# Designing a minibinder for a YdhG-like domain-containing protein

Target sequence: MSELKTKKNDKDPMEFIASVENEKRKADSLVVMDLMEKITGEKGTMWGPSIVGYGSYHYKYASGREGDWMITGFSPRKQSLTLYIMPGFDRYEELMGKLGKYKTGKSCLYINKLEDVDIDVLEQLVSLSVKHMKKLT

Starting binder sequence: GPESYFEQMNNLMISIEFWDVLDELQDVYKEKGINKWDEVYDRLVEILKKDPRAGLEELLRIYRAAQ

Predicted starting complex, target first:
Amino acid sequence: MSELKTKKNDKDPMEFIASVENEKRKADSLVVMDLMEKITGEKGTMWGPSIVGYGSYHYKYASGREGDWMITGFSPRKQSLTLYIMPGFDRYEELMGKLGKYKTGKSCLYINKLEDVDIDVLEQLVSLSVKHMKKLT
Amino acid sequence: GPESYFEQMNNLMISIEFWDVLDELQDVYKEKGINKWDEVYDRLVEILKKDPRAGLEELLRIYRAAQ
Repeated sequence: MSELKTKKNDKDPMEFIASVENEKRKADSLVVMDLMEKITGEKGTMWGPSIVGYGSYHYKYASGREGDWMITGFSPRKQSLTLYIMPGFDRYEELMGKLGKYKTGKSCLYINKLEDVDIDVLEQLVSLSVKHMKKLT
Repeated sequence: GPESYFEQMNNLMISIEFWDVLDELQDVYKEKGINKWDEVYDRLVEILKKDPRAGLEELLRIYRAAQ
């Protein structure tokens, strides 16, 4: 198994967000930054080239390899504003039904813009996911 | 259980790299005036959904060829 390439680094999240060309995406990113900082009590840090992550926990692969990963985070991508909800969405089905317009992967919430979702429901989702992840670590 | 969580985490990390490289590929296509973006995007995302490692490998191959 190859090593994971997305690692915590020293790049400034604010410099990264300032570099986002899409103005709506940039503005939405600032809102998400404030939201995640409030929920986690931590400043964002860069993970790889494009993820602003909050908190960390230690993981260990079945092979015995280990490392750190973020508790939650987001990435302003060209295709979407992506939020990382590590527990996935199965346990949050009621909130997902109230959230608004989105798509999902396993632990990825893809939204076009924050006005497409209920911000209070999004905050609840992120808050519950952070609480769940902190219990696992 | 722990194996299920580990596989989900590994697939997530592969997907993250995929989207990082895909954003760069879109920039390369824009800079070079290549008109095939929607076709390439749709194909790559379909591969990713079926097999995350295969999706990333195919994307990397296309990216290297486009440099």

The target is a YdhG-like domain-containing protein, and the binder is a helical chain of 67 residues. At the binding site, the target's strands carry aromatic residues, including Y57, Y59, Y61, W69, Y84 and Y110, alongside I51, R65 and T82. Its loops add nonpolar L4 and M86, polar S63 and Q79, and positively charged R77, K78, K103 and K106.

All structures and outcomes here are computed predictions, not laboratory measurements. Each design is made from and compared with the working design, the best so far, which at first is the starting binder.

## 1. D23V

What happens when D23V replaces an aspartate in the binder's first helix with valine?

Prediction: The modelled interface deteriorates. D23 rests against target K78, whereas the valine variant cannot be placed on the target with confidence. A branched, nonpolar side chain probably suits this positively charged loop less than an acid does. D23 stays.

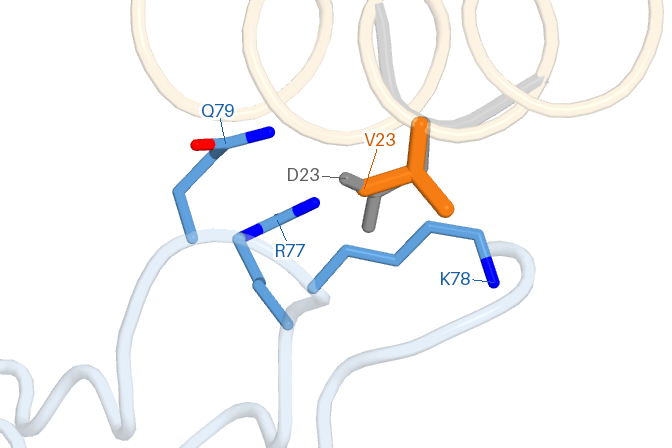
D23V, laid onto the earlier design's pose near target R77, K78 and Q79, with the old side chain gray, the new one orange and target residues blue. Throughout, dashed lines are the polar contacts of just the one model drawn; the discussion ignores those that don't recur across predictions.

## 2. Y41Q

How does the binder respond to Y41Q, which trades an aromatic ring in its second helix for an amide?

Prediction: The modelled interaction is about as strong as before. Tyrosine lies against target Q79, while glutamine only grazes it, suggesting that this contact contributes little in the starting binder. The working design keeps Y41.

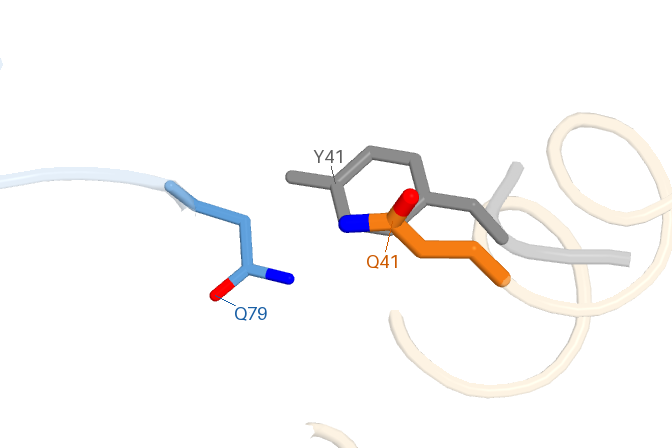
Y41Q beside target Q79.

## 3. I16L and D20S

What follows from combining I16L and D20S on the first helix?

Prediction: The pair is predicted to weaken binding. I16 nestles among target T6, I51, W69 and Y84. D20 touches target P49, hydrogen-bonds to S50 and forms a salt bridge with R77. The variant has no reliable pose, and either the altered branching or the lost charge could be responsible. Neither mutation is kept.

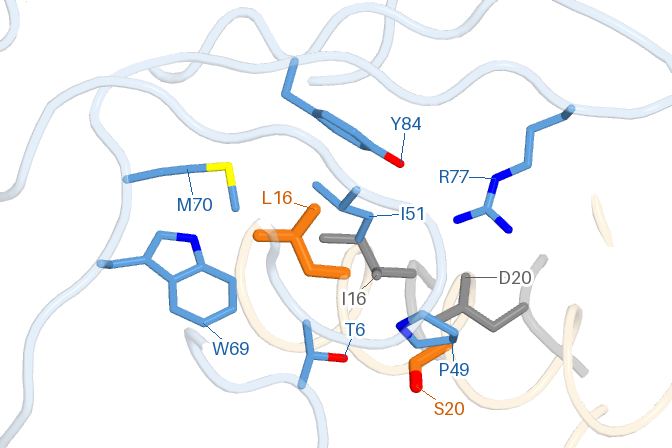
I16L and D20S among target T6, P49, I51, W69, R77 and Y84.

## 4. M9L

M9L exchanges a flexible methionine in the first helix for branched leucine. What is the effect?

Prediction: The modelled interface holds steady. Methionine contacts target Y57 and W69; leucine keeps W69 and meets Y59 in place of Y57. This aromatic patch seems to accept either nonpolar shape. M9 remains.

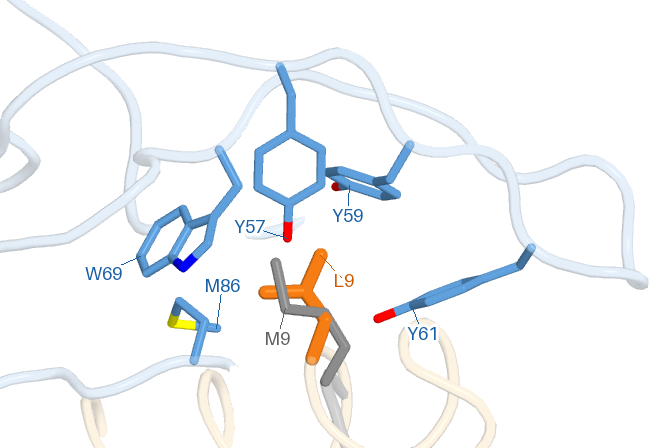
M9L with target Y57, Y59, Y61 and W69.

## 5. L12F

What does an aromatic ring do in the first helix when introduced by L12F?

Prediction: The modelled interaction gets weaker. L12 fits against target Y84, M86 and S107, and with phenylalanine the binder's placement becomes uncertain. Both side chains are hydrophobic, so the ring's bulk or rigidity is the likely difficulty. L12 is retained.

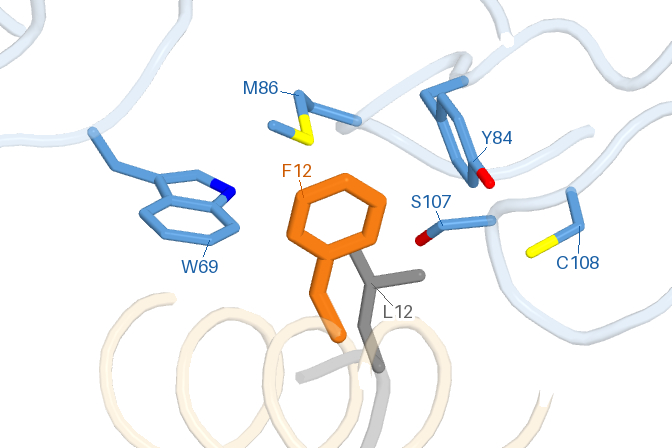
L12F near target W69, Y84, M86 and S107.

## 6. D20N

How does the design fare when D20N turns a first-helix acid into an amide?

Prediction: This mutation is predicted to weaken binding, and D20 stays. Asparagine is similar in size and could in principle still hydrogen-bond to target S50, but it cannot form the salt bridge with target R77. That points to the charge, although there is no dependable pose to check.

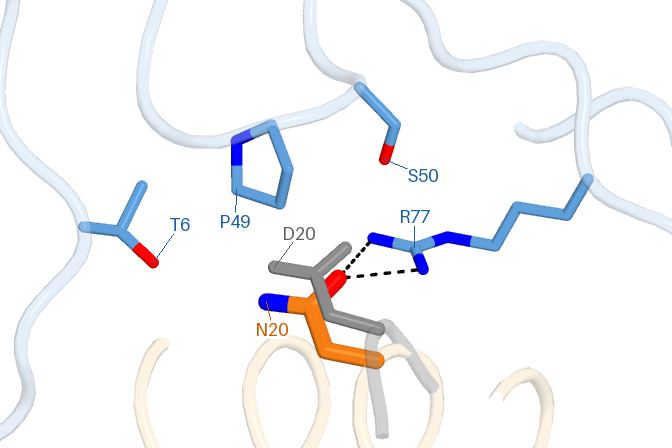
D20N beside target P49, S50 and R77.

## 7. D27Y

Farther along the first helix, what comes of replacing aspartate with tyrosine in D27Y?

Prediction: The modelled interface deteriorates. D27 forms a salt bridge with target K78, which neutral tyrosine cannot reproduce. The variant's position is unresolved, so the loss of that pairing is a plausible cause only. The mutation is dropped.

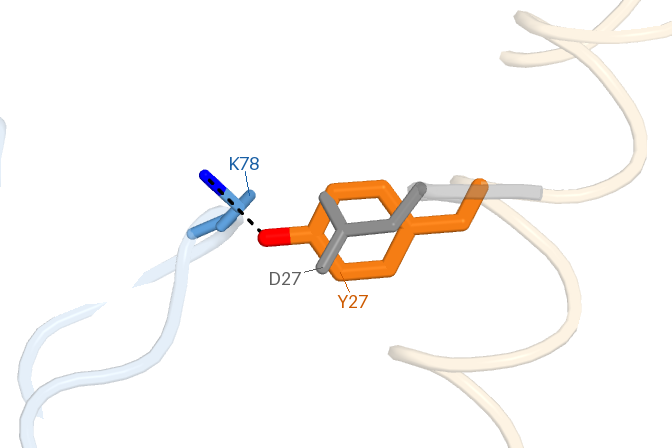
D27Y with target K78.

## 8. D20L

What if binder position 20 becomes hydrophobic through D20L?

Prediction: Weaker binding is predicted, and no convincing pose emerges. Leucine can supply neither the hydrogen bond to target S50 nor the salt bridge to target R77. Serine, asparagine and leucine all lack a negative charge, which supports the inference that the acid matters here. D20 is kept.

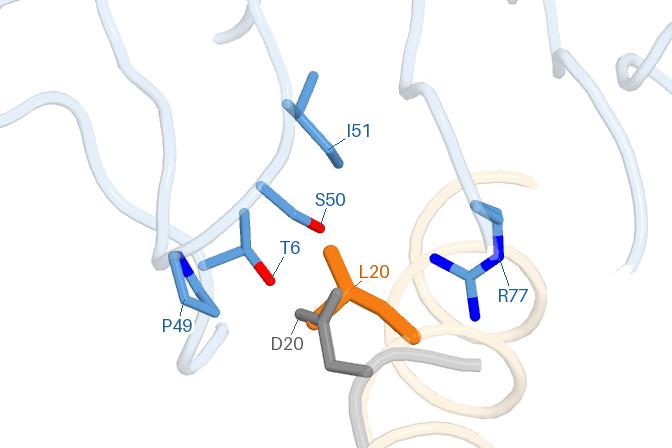
D20L near target P49, S50, I51 and R77.

## 9. E17D

E17D shortens a first-helix acid by one carbon. How does that play out?

Prediction: The modelled interaction gets weaker. E17 lies along target K5 and forms a salt bridge with it; the variant cannot be positioned reliably. Since the charge is unchanged, aspartate's shorter reach or lower helix propensity may be responsible. E17 stays.

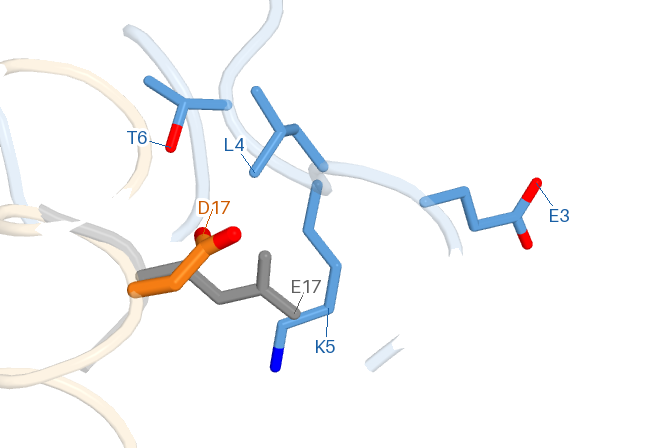
E17D alongside target E3, L4, K5 and T6.

## 10. M13Q

What happens when M13Q puts a polar side chain of similar length in the first helix?

Prediction: Predicted binding is essentially unchanged. M13 touches target L4 and W69, while glutamine keeps only L4. Elsewhere, binder Q8 and D23 gain hydrogen bonds to the backbones of target M86 and K78, respectively, and binder E17 loses its packing against target K5. These changes may offset each other. The working design retains M13.

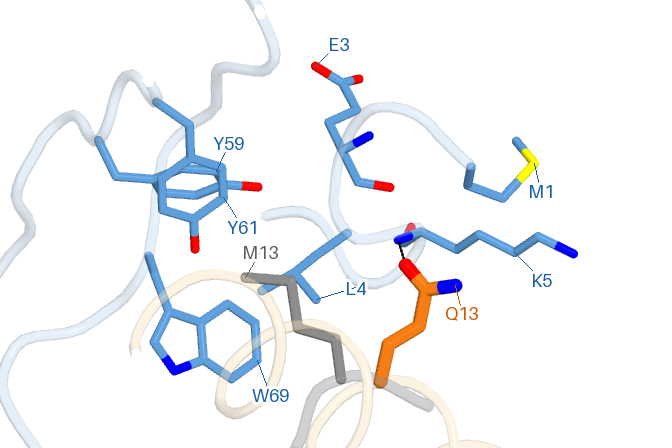
M13Q with target L4, K5 and W69.

## 11. I16M

How does the first helix respond to I16M, which substitutes an unbranched hydrophobic residue?

Prediction: The modelled interface deteriorates, leaving the binder without a trustworthy placement. Compact isoleucine may fit among target T6, I51, W69 and Y84 better than longer, more flexible methionine. A shape preference also agrees with the I16L design, though that one carries a second mutation. I16 remains.

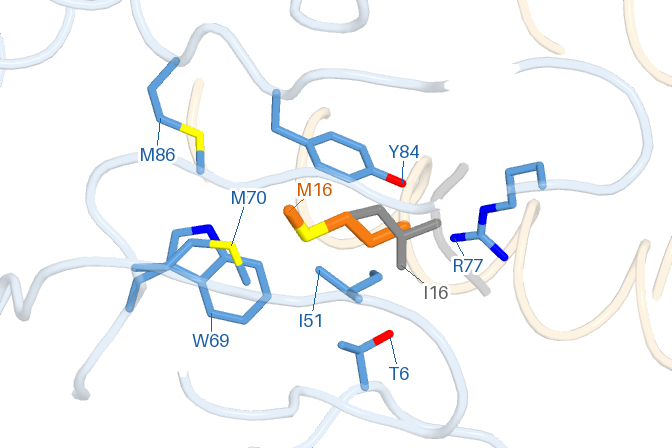
I16M among target T6, I51, W69 and Y84.

## 12. S15M

What is the effect of enlarging a small first-helix residue with S15M?

Prediction: The mutation is predicted to weaken binding and is set aside. S15 only brushes target Y110. There may be too little room for methionine, but the variant's pose is uncertain and the contacts do not establish a cause.

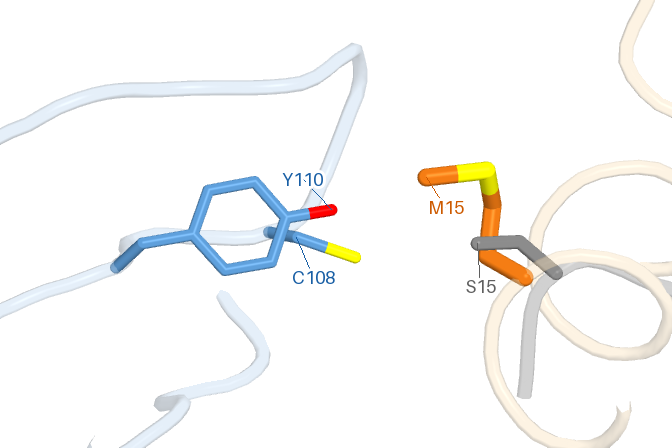
S15M near target C108 and Y110.

## 13. Y5I and D27W

What do Y5I and D27W do together, at opposite ends of the first helix?

Prediction: The modelled interaction gets weaker, and neither mutation is carried forward. Isoleucine cannot make Y5's hydrogen bond to target Y57, and tryptophan cannot make D27's salt bridge to target K78. No clear binding arrangement emerges. The result resembles that of D27Y, but the two mutations' effects cannot be separated.

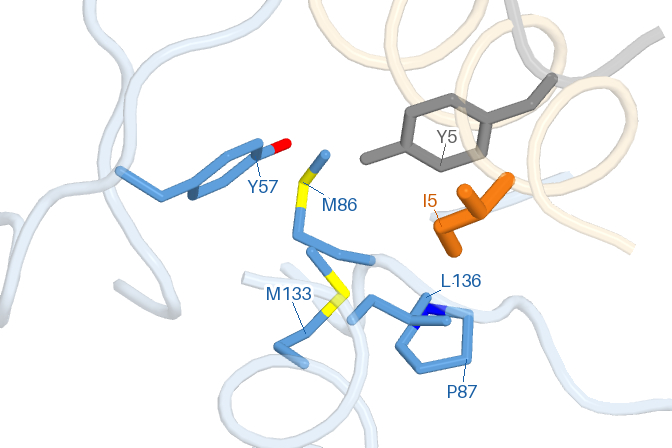
Y5I with target Y57, M86 and L136.

## 14. F6E

Near the start of the first helix, F6E replaces an aromatic ring with an acid. What follows?

Prediction: The modelled interface improves greatly. F6 rests on target Y61. Glutamate preserves that contact while adding a hydrogen bond to target S63 and a salt bridge with target R65. Its carbon stem apparently provides enough packing, while its charged tip engages polar partners that phenylalanine cannot bond with.

Elsewhere, binder Q8 now meets target K106, binder M9 reaches target L4, and binder D23 hydrogen-bonds to the backbone of target K78. F6E enters the working design.

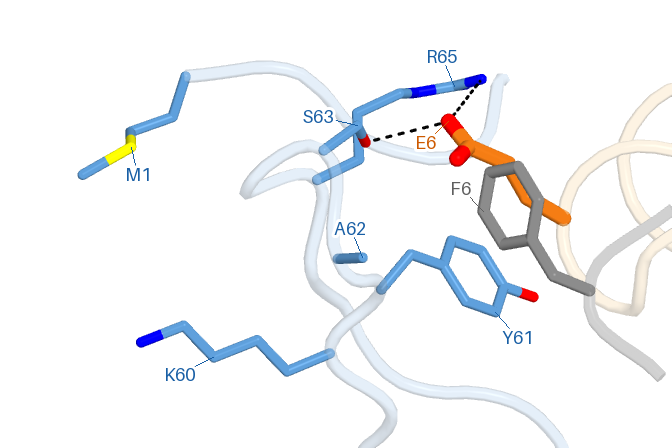
F6E beside target Y61, S63 and R65.

## 15. W19E

What happens when W19E exchanges a tryptophan midway along the first helix for glutamate?

Prediction: This mutation is predicted to strengthen binding. W19 leans against target R77 and Q79. Glutamate instead sits among target R77, T82, Y84 and Y110, forming a salt bridge with the arginine and hydrogen bonds with the tyrosines. A positive charge flanked by hydroxyl groups is a natural setting for a carboxylate, which probably explains the gain.

Binder Y5, M9 and N11 also gain contacts with target L136, Y59 and K106, respectively. In exchange, binder Q8 leaves target K106, E17 loses its salt bridge to target K5, and D20 loses its hydrogen bond to target S50. The working design now carries F6E and W19E.

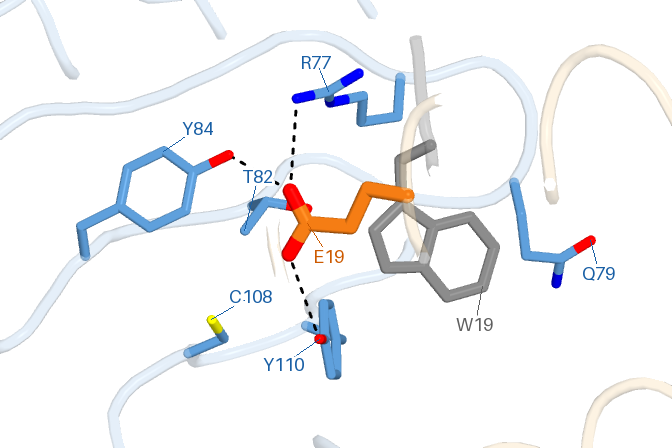
W19E among target R77, Q79, T82, Y84 and Y110.

## 16. P52D

How does the design fare when P52D replaces a proline in the third helix with aspartate?

Prediction: The modelled interaction gets much weaker. Either residue touches target K106, but aspartate forms no salt bridge there, and binder E3 loses its own bridge to that lysine. Hydrogen bonds from binder E6 to target S63 and binder N10 to target R65 also disappear.

Binder E19 gains a hydrogen bond to target T82, and binder D23 a salt bridge to target R77, evidently without compensating. Proline's rigid backbone may help hold the binder's geometry. P52 stays.

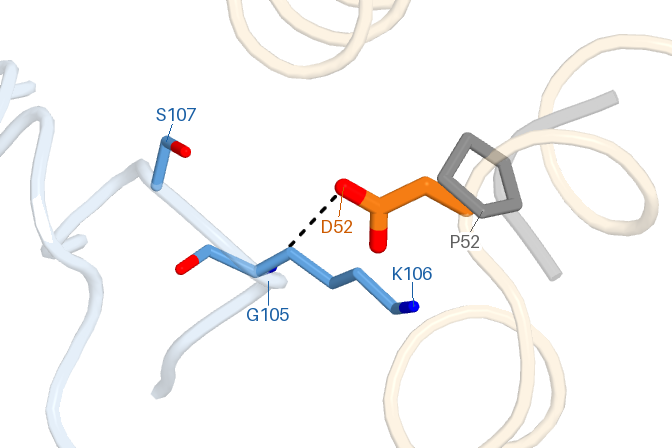
P52D next to target G105, K106 and S107.

## 17. Y5L

What comes of Y5L, which puts leucine near the beginning of the first helix?

Prediction: The modelled interface is about as good as before. Y5 contacts target L136, whereas leucine settles against target Y59 and Y61. Binder E6 and N10 lose their hydrogen bonds to target S63 and R65, respectively, perhaps cancelling any benefit of the new packing. The mutation is not adopted.

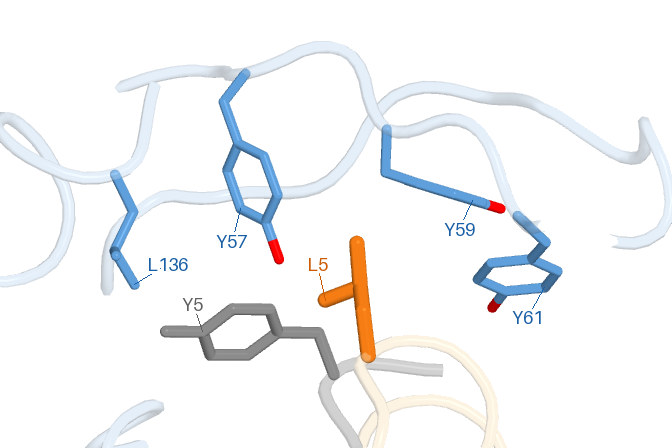
Y5L with target Y57, Y59, Y61 and L136.

## 18. Y41F

Y41F removes a hydroxyl group from the second helix. What is the effect?

Prediction: The modelled interface deteriorates sharply, so the working design is unchanged. Both rings lie against target Q79 and K103. Binder L48 loses contact with target Y110, while binder E17 regains its salt bridge to target K5 and binder E19 adds a hydrogen bond to target T82.

These contacts do not explain so large a drop. The polar surroundings may favor a side chain with a polar group, which would fit the neutral result for glutamine in the starting binder.

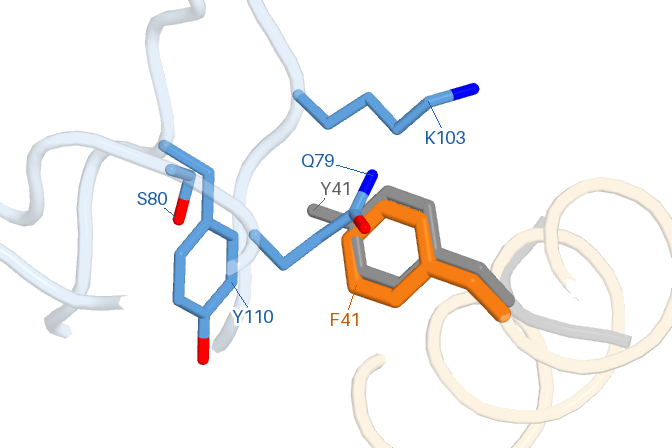
Y41F near target Q79, K103 and Y110.

## 19. Y5P and Y41W

What happens when Y5P in the first helix is combined with Y41W in the second?

Prediction: The modelled interaction gets stronger. Binder position 5 moves from target L136 to Y61, and proline is often tolerated this near the start of a helix. W41 keeps the contacts with target Q79 and K103 and extends to Y110, offering a larger ring that still has a polar group. Binder Q26 loses a hydrogen bond to target Q79, though it has one to that residue's backbone in the resulting complex. Neither mutation is tested alone, so the gain belongs to the pair, and both are kept.

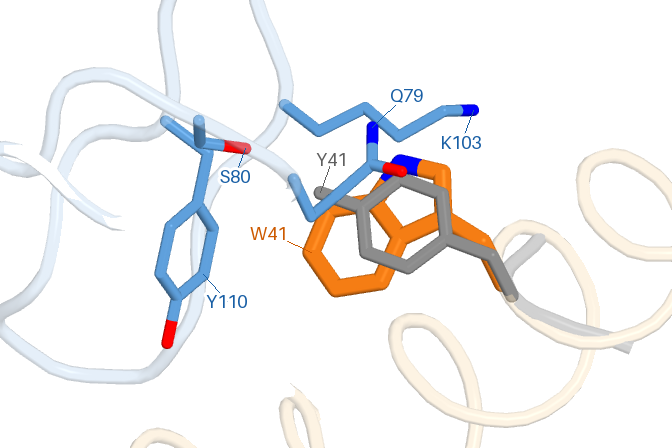
Y41W near target Q79, K103 and Y110.

## The final design

The best design overall carries Y5P, F6E, W19E and Y41W. Its interface is modelled with confidence, and it is predicted to bind far better than the starting binder.

Final binder sequence: GPESPEEQMNNLMISIEFEDVLDELQDVYKEKGINKWDEVWDRLVEILKKDPRAGLEELLRIYRAAQ

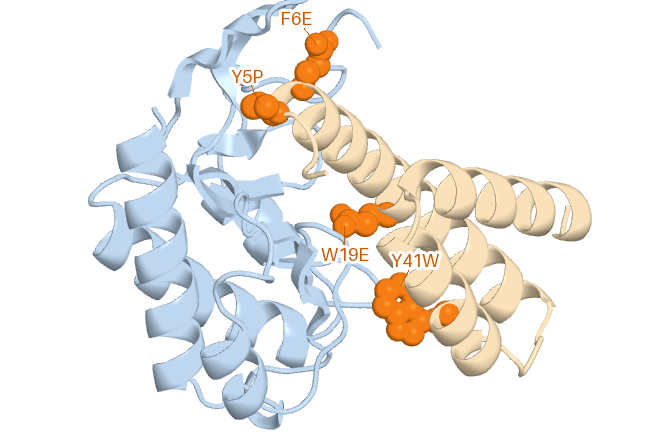
The whole final complex, with the target pale blue, the binder pale orange and the side chains changed by Y5P, F6E, W19E and Y41W as orange spheres.

## What this target wants from a binder

The predictions favor a first helix with a hydrophobic center and acids on either side. Binder M9, L12, M13 and I16 gather around target W69, with L12 and I16 also meeting target Y84. Leucine at 12 and isoleucine at 16 are preferred, while position 9 tolerates leucine and 13 tolerates glutamine.

Among the acids, the models favor binder E6 facing target S63 and R65, and binder E19 facing target R77, Y84 and Y110. Binder D20 also pairs with target R77, while D23 and D27 engage target K78. Tryptophan at binder position 41, against target Q79, K103 and Y110, is favored in combination with proline at 5.

The predictions disfavor neutral replacements at binder positions 20, 23 and 27, larger residues at 12 and 15, methionine at 16, a shorter acid at 17 and phenylalanine at 41. They also disfavor aspartate in place of P52, so a nearby target lysine is not enough reason to add an acid. Added negative charge is favored where it forms specific salt bridges and hydrogen bonds.